# Side-chain replacements in an antibody Fv against an IS200-like transposase

## The starting design

The starting design is an antibody Fv set against a largely helical surface of a transposase IS200-like domain-containing protein from Bacteroidales. Every structure and every effect on binding here is computed, not measured.

Target sequence: MEALGNIYHLIFQTRDFGVAIPPLHRDEFFDAIALLFSNRHCPVYAVRGDMHHVHILTEIPLRKNVKKLIEKIKNISCFRAAGILDMERFGGWLKCCLSFIVERDRLPFWVDYIEQQDTIHSKMSWMQEKRQFMNYNLF

Starting Fv: VH: EVQLVESGAEVKKPGSSVKVSCKASGGNFRRSYISWVRQAPGQGLEWMGRIFVPSSSARYAQKFQGRVTITADESTSTAYMELSSLRSEDTAVYYCARDIQTDYTTYMGYWGQGTTVTVSS VL: QSALTQPASVSGSLGQSVTISCTGTSSNIGAYNFVSWYQQHPGKAPNLMIYDLNRFSGVSNRFSGSKSGNTASLTISGLQAEDEADYYCSSLTTSGYHVFGGGTKLTVL

Predicted starting complex, target first:
Amino acid sequence: MEALGNIYHLIFQTRDFGVAIPPLHRDEFFDAIALLFSNRHCPVYAVRGDMHHVHILTEIPLRKNVKKLIEKIKNISCFRAAGILDMERFGGWLKCCLSFIVERDRLPFWVDYIEQQDTIHSKMSWMQEKRQFMNYNLF
Amino acid sequence: EVQLVESGAEVKKPGSSVKVSCKASGGNFRRSYISWVRQAPGQGLEWMGRIFVPSSSARYAQKFQGRVTITADESTSTAYMELSSLRSEDTAVYYCARDIQTDYTTYMGYWGQGTTVTVSS
Amino acid sequence: QSALTQPASVSGSLGQSVTISCTGTSSNIGAYNFVSWYQQHPGKAPNLMIYDLNRFSGVSNRFSGSKSGNTASLTISGLQAEDEADYYCSSLTTSGYHVFGGGTKLTVL
Repeated sequence: MEALGNIYHLIFQTRDFGVAIPPLHRDEFFDAIALLFSNRHCPVYAVRGDMHHVHILTEIPLRKNVKKLIEKIKNISCFRAAGILDMERFGGWLKCCLSFIVERDRLPFWVDYIEQQDTIHSKMSWMQEKRQFMNYNLF
Repeated sequence: EVQLVESGAEVKKPGSSVKVSCKASGGNFRRSYISWVRQAPGQGLEWMGRIFVPSSSARYAQKFQGRVTITADESTSTAYMELSSLRSEDTAVYYCARDIQTDYTTYMGYWGQGTTVTVSS
Repeated sequence: QSALTQPASVSGSLGQSVTISCTGTSSNIGAYNFVSWYQQHPGKAPNLMIYDLNRFSGVSNRFSGSKSGNTASLTISGLQAEDEADYYCSSLTTSGYHVFGGGTKLTVL
């Protein structure tokens, strides 16, 4: 039943500038996104980010259409965001998603990297961090 | 298979606090919301707030903001609701509920039996 | 203070149908399309009956939900004596908080 799939490092980016994802309920929002993947048989190894983006490290079975999956999860999370984040309006995600297929032996490195997002963004912006991902694919 | 068992009835004096427990079994407590709803005698249902267990992120209806605290203990699969500065109007049955999650929202699918709290002098 | 308006009571005869309305605003029912219905017998906890037009597990097909604009409706067909209870609608507001209607007492004649 559990078909092995590729491990994806996905990055969703917000459309809005400023505090698009407020900190108060941010972890709830990220964990809700993780549940959307998990409920579709895509285990999530890490989910963290800042006010402008979220990293998602998930395993997607080979049988799934990855583009359709990402589109659906972005749509659902965008719909739920304002309520979960207790804000008047969530401006949505950028249409494209950065993605990269991660080798399994590199999984511990990426889990650690993603779990350190608060530390990373105490010193650099998402725009500065994003430069490290210029070679990622766009979905 | 999901069960929620609440603590026993309480009689309290005005000005004091009450803490009601809600022990869950079955399902996945650490990936769930637990809501608290009260019902005064002869009155309707009133949502008080809920906690998302994984993040310990609680939110409260505006009416109860400042007086209610909702917490959870994953090790015992137990949620708690504490209401402070009790008044006679707080006399009610207090229910916990575990939410069913869909893609777009949550619904209060499984309910505890209710805890009667009586506030009298 | 109820953000959702329900009639205080409705009645129907055994075997007939009854509809209970739940009217909200564009910021709750109108915004989300997600309404749930709860049945409560005297002295008992509420039970989820309908969520987003779907019947909860074990609920009779005599119960159905519908929605149009800012109004949701619960229809109970083939009324039976055990249907006599209080019924509450609930919706999520645009601020992410649940609200209940005031409740409707159904009397089966």

Numbering is sequential along each chain. Binder residues are marked VH or VL, and unmarked residues belong to the target.

VH Tyr33 and the CDR-H2 loop face an acidic patch formed by Asp27, Glu28 and Asp31. CDR-H3 lies against Leu35, Leu36, Arg40, Ile76, Phe79 and Arg80, while CDR-L1 also rests on Phe79. Each mutant is compared with the parent sequence, meaning the best design so far.

## VH p.Gln101Glu

VH Gln101, in CDR-H3, rests against Leu35. What is the predicted consequence of glutamate here for target engagement?

Result: Probably weaker engagement. The glutamate holds no lasting contact, and VL Phe34 leaves Phe79, although VH Arg59 gains contact with His25. The side chain's shape hardly changes, so the likely problem is a charge beside a hydrophobic leucine.

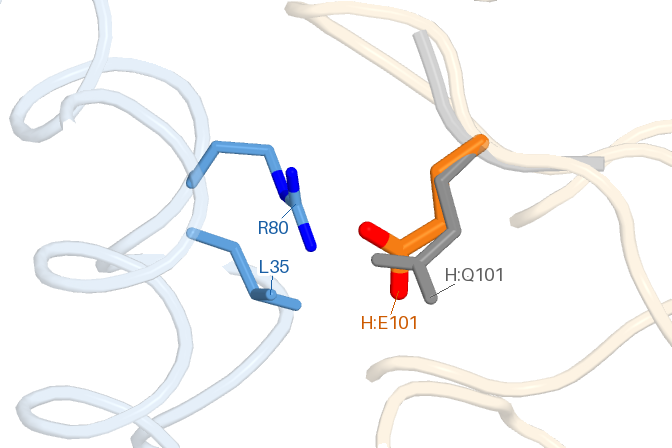
VH p.Gln101Glu, with the old side chain in gray, the new one in orange, and target Leu35 and Arg80 in blue. These views use one predicted model apiece and draw its polar contacts as dashes; a bond that most other predictions lack is treated as absent in the text.

## VH p.Ser55Asp and VH p.Tyr104Trp

VH Ser55 in CDR-H2 touches Asp27, and VH Tyr104 in CDR-H3 lies against Ile76 and Phe79. Is any binding penalty predicted when they become aspartate and tryptophan?

Result: Yes, a large one. The Fv can no longer be placed reliably. Aspartate may repel Asp27, or tryptophan may crowd its neighbors, but the two effects cannot be separated.

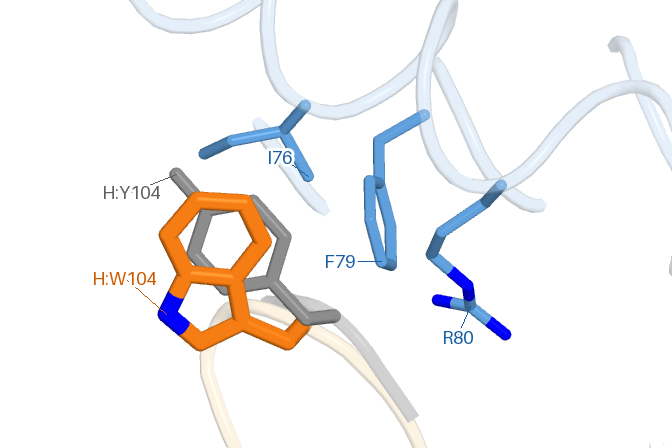
VH p.Tyr104Trp, overlaid on the parent's pose, with target Ile76, Phe79 and Arg80.

## VH p.Asp103Thr

VH Asp103, in CDR-H3, contacts Leu36 and Ile76, forms a salt bridge with Arg40 and makes a backbone hydrogen bond to Arg80. Does threonine tighten or loosen the modelled complex?

Result: It loosens the modelled complex greatly, leaving the pose uncertain. Threonine is similar in size but neutral, which points to the lost pairing with Arg40.

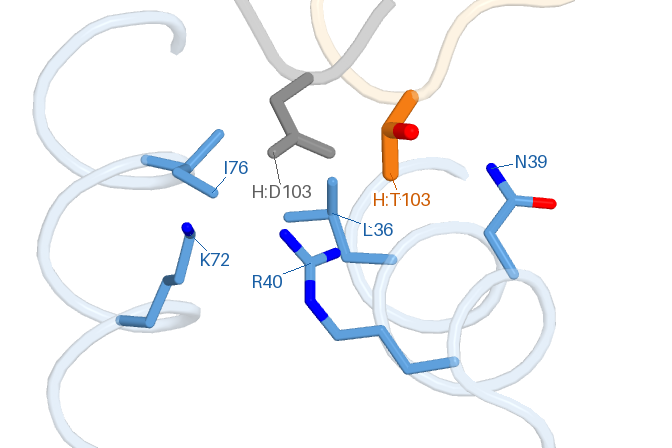
VH p.Asp103Thr, overlaid on the parent's pose, with target Leu36, Arg40 and Ile76.

## VH p.Asp103Ala

Alanine removes the carboxylate that VH Asp103 offers Arg40. Is this mutant predicted to improve on the parent sequence?

Result: No, it is a long step backward, and no dependable pose emerges. Alanine is too small to crowd anything, so the missing acidic group is the likely cause.

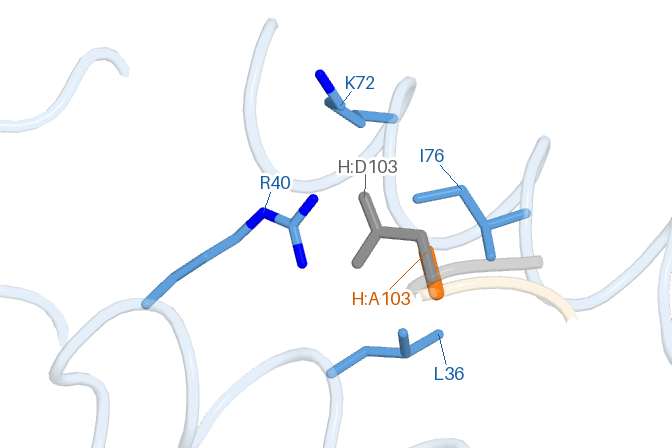
VH p.Asp103Ala, overlaid on the parent's pose, with target Leu36, Arg40, Lys72 and Ile76.

## VH p.Asp103Tyr

Besides Arg40, VH Asp103 touches the hydrophobic Leu36 and Ile76. What is a tyrosine ring here expected to do to engagement?

Result: Much weaker engagement is expected. The Fv's position becomes unclear, suggesting that an aromatic surface and a hydroxyl cannot stand in for the charge.

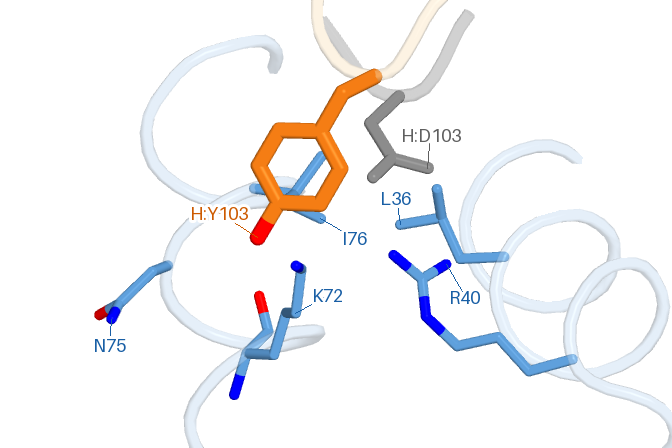
VH p.Asp103Tyr, overlaid on the parent's pose, with target Leu36, Arg40, Asn75 and Ile76.

## VH p.Arg59Asn

VH Arg59, in CDR-H2, forms a salt bridge with Glu28 and hydrogen bonds to the backbone of Gly83 and Ile84. Any predicted binding penalty from asparagine?

Result: Yes, a heavy penalty, with no trustworthy pose. Asparagine is short and neutral, so it probably cannot reach both the acid and the backbone as arginine does.

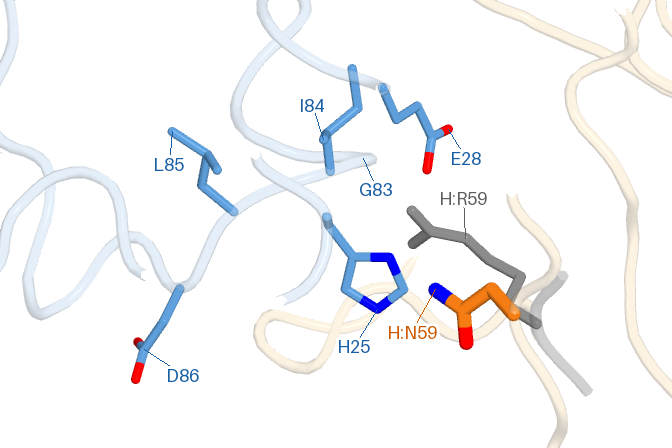
VH p.Arg59Asn with target His25, Glu28, Gly83 and Ile84.

## VL p.Ser95Asn

VL Ser95, in CDR-L3, just grazes Gly83. In the model, does asparagine tighten or loosen the complex?

Result: Neither; predicted binding is about the same, and the parent sequence stays. Asparagine also only brushes Gly83, while VH Thr102 gains a backbone hydrogen bond to Arg80. The position seems too peripheral for this modest replacement to matter.

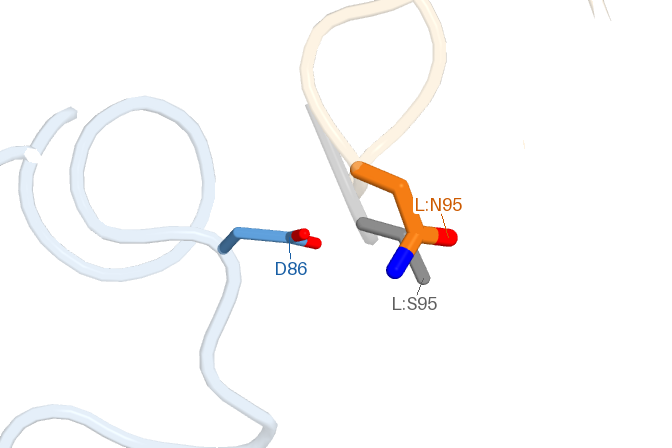
VL p.Ser95Asn with target Asp86.

## VH p.Asp103Trp

Tryptophan puts the largest side chain where VH Asp103 meets Leu36, Arg40 and Ile76. Is the mutant predicted to be an improvement on the parent sequence?

Result: No, it is far worse, and its placement is unreliable. Tryptophan cannot form the salt bridge, and its bulk may add to that cost.

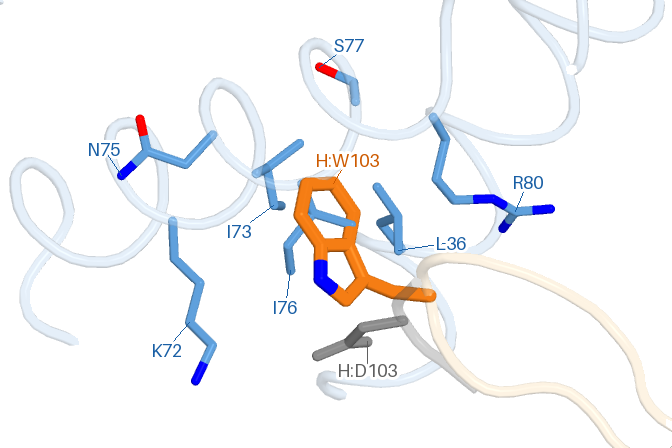
VH p.Asp103Trp, overlaid on the parent's pose, with target Leu36, Lys72, Ile76 and Arg80.

## VH p.Phe52Lys

VH Phe52, in CDR-H2, lies across Glu28, Asp31 and Leu35. How is lysine predicted to affect target engagement?

Result: Probably no real change, so phenylalanine stays. Lysine keeps contact with Glu28 and forms a salt bridge with Asp31, but does not touch Leu35. VH Arg31 also leaves Leu35, VH Ser55 leaves Asp27, and VH Ser57 loses its hydrogen bond to Glu28. The gain and the losses appear to cancel.

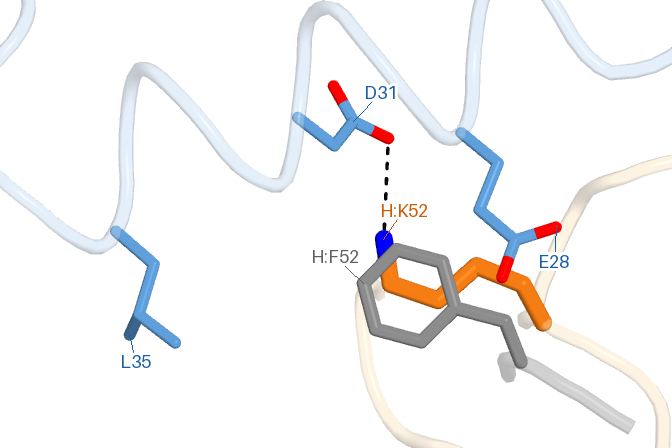
VH p.Phe52Lys with target Glu28, Asp31 and Leu35.

## VL p.Tyr32Val

VL Tyr32, in CDR-L1, leans on Phe79. Is there any computed binding penalty from the smaller valine?

Result: None; it is a predicted bonus, and this mutant becomes the parent sequence. Valine still meets Phe79, while VH Ser55 loses contact with Asp27. A compact hydrophobic group may fit more comfortably, but the contacts do not explain the gain.

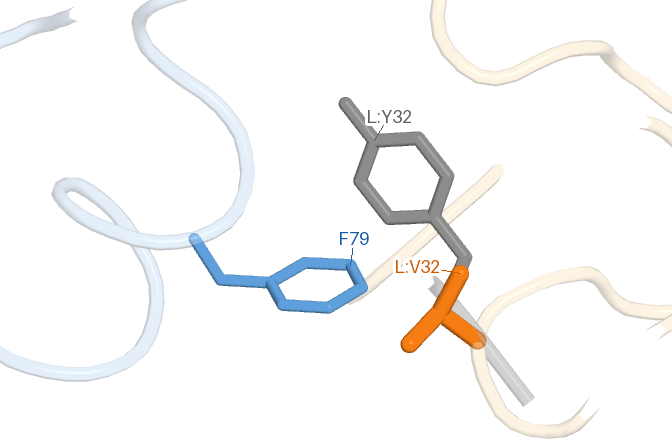
VL p.Tyr32Val with target Phe79.

## VH p.Ser57Val

In the current parent sequence, VH Ser57 of CDR-H2 hydrogen bonds to His25. Does valine tighten or loosen the modelled complex?

Result: It tightens the modelled complex and is carried forward. Valine gives up the hydrogen bond and settles against Leu24 in a target loop, while VH Thr102 gains a backbone hydrogen bond to Arg80. Covering a leucine plausibly pays more than a polar bond that water could also supply.

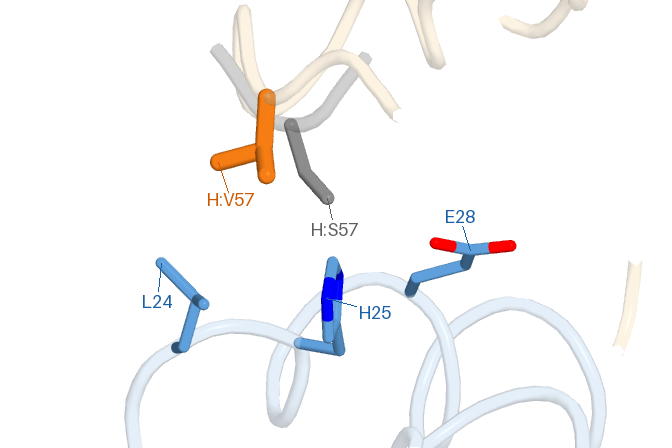
VH p.Ser57Val with target Leu24, His25 and Glu28.

## VH p.Asp103Phe

VH Asp103 still pairs with Arg40 and contacts Leu36, Ile76 and Arg80. Is phenylalanine here predicted to improve on the updated parent sequence?

Result: No, it is a major setback, with no convincing pose. Small, polar and aromatic replacements all fare badly here, and their shared lack of negative charge is the simplest explanation.

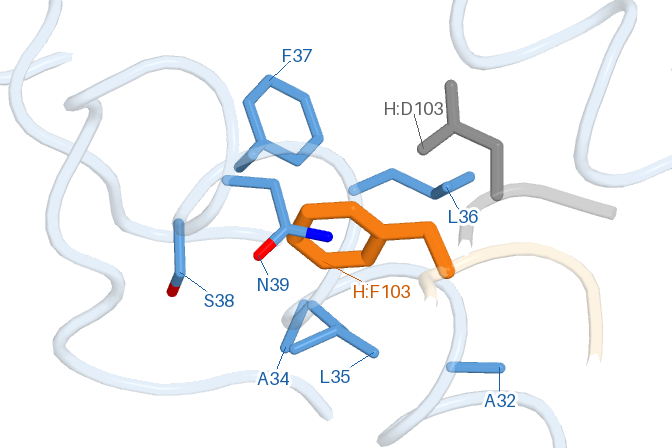
VH p.Asp103Phe, overlaid on the parent's pose, with target Leu35, Leu36 and Asn39.

## VH p.Thr105Leu

VH Thr105, in CDR-H3, makes only glancing contact with Arg80. What does the model predict for engagement with leucine in its place?

Result: Probably much weaker engagement. Leucine finds no stable partner. VH Gln101 leaves Leu35 and VH Thr102 loses its bond to Arg80, though VH Ser55 now touches Glu28. The losses along CDR-H3 suggest that the larger side chain disturbs the loop's shape.

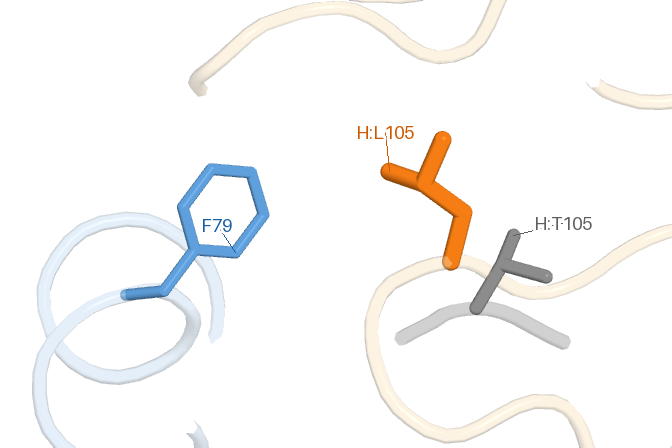
VH p.Thr105Leu with target Phe79.

## VH p.Pro54Arg and VH p.Thr105Ser

VH Pro54 in CDR-H2 scarcely reaches Asp31, and VH Thr105 skims Arg80. Any predicted binding penalty from changing them to arginine and serine?

Result: None; the pair is a predicted bonus, and both join the parent sequence. Arginine lies against Asp27 and Asp31 and forms salt bridges with both, despite the like charge of nearby Arg48. Serine still only skims Arg80, and VH Asp103 loses its backbone bond to that residue. The new salt bridges are a plausible cause, but neither replacement is tested alone.

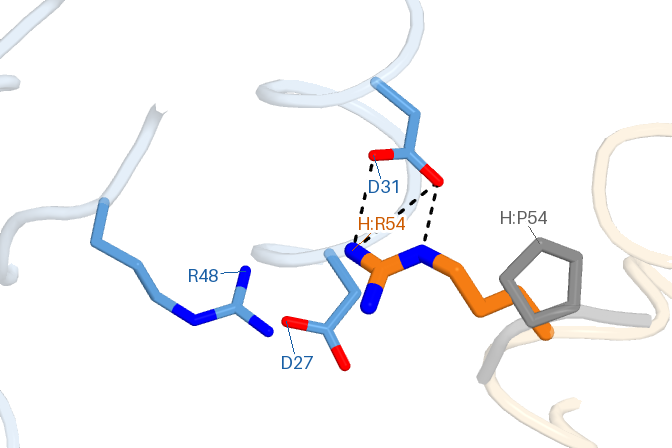
VH p.Pro54Arg with target Asp27, Asp31 and Arg48.

## VH p.Arg50Tyr

VH Arg50, in CDR-H2, is in marginal contact with Glu28. In the model, does tyrosine tighten or loosen the complex?

Result: It loosens the modelled complex sharply, so arginine stays. Tyrosine makes no persistent contact with the target. Direct contacts hardly explain so large a loss; arginine may attract the acidic patch from a distance or support neighboring loops.

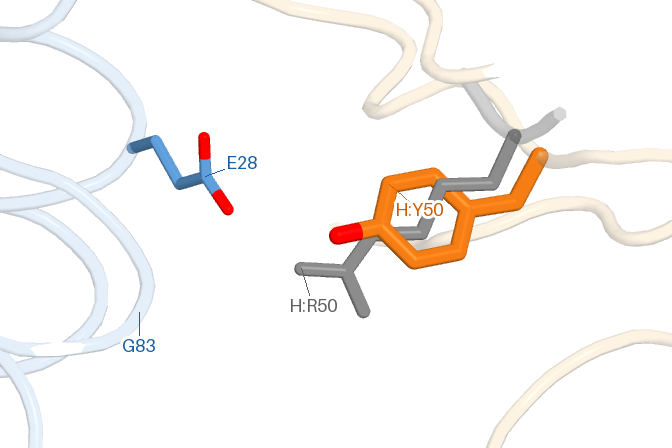
VH p.Arg50Tyr with target Glu28 and Gly83.

## The final design

The best design carries VL p.Tyr32Val, VH p.Ser57Val, VH p.Pro54Arg and VH p.Thr105Ser. Its predicted binding is far better than the starting design's, and its interface is modelled with confidence.

Final Fv: VH: EVQLVESGAEVKKPGSSVKVSCKASGGNFRRSYISWVRQAPGQGLEWMGRIFVRSSVARYAQKFQGRVTITADESTSTAYMELSSLRSEDTAVYYCARDIQTDYSTYMGYWGQGTTVTVSS VL: QSALTQPASVSGSLGQSVTISCTGTSSNIGAVNFVSWYQQHPGKAPNLMIYDLNRFSGVSNRFSGSKSGNTASLTISGLQAEDEADYYCSSLTTSGYHVFGGGTKLTVL

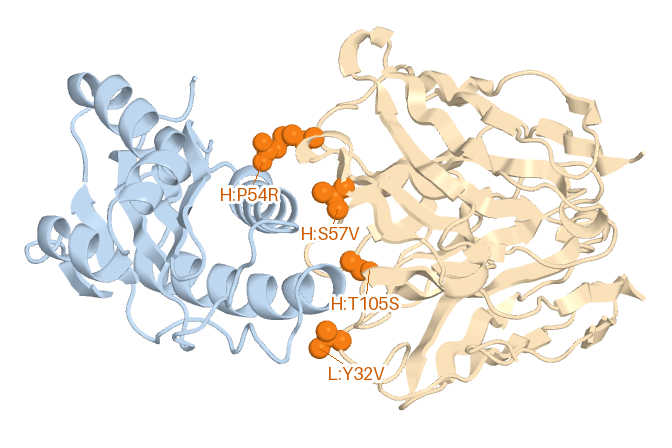
The whole final complex, with the target in pale blue, the binder in pale orange and the side chains that differ from the start as orange spheres.

## What does this target want from a binder?

The predictions favor matching charges at two sites. Arg40 calls for an acid, supplied by VH Asp103. The acidic patch suits basic and hydrogen-bonding groups: VH Arg54 pairs with Asp27 and Asp31, and VH Tyr33 bonds to Glu28. Arginine is also favored at VH positions 50 and 59, the latter reaching the Ile84 backbone in the final complex.

Around these sites, the models favor close packing: VH Val57 on Leu24, neutral VH Gln101 on Leu35, aromatic VH Tyr104 on Ile76 and Phe79, and compact VL Val32 on Phe79. VH position 52 takes phenylalanine or lysine about equally.

The predictions argue against neutral replacements of VH Asp103, asparagine at VH 59, glutamate at VH 101, and the combination of VH Asp55 with VH Trp104. They also disfavor leucine at VH 105 and tyrosine at VH 50, so a residue with little target contact is not necessarily free to change.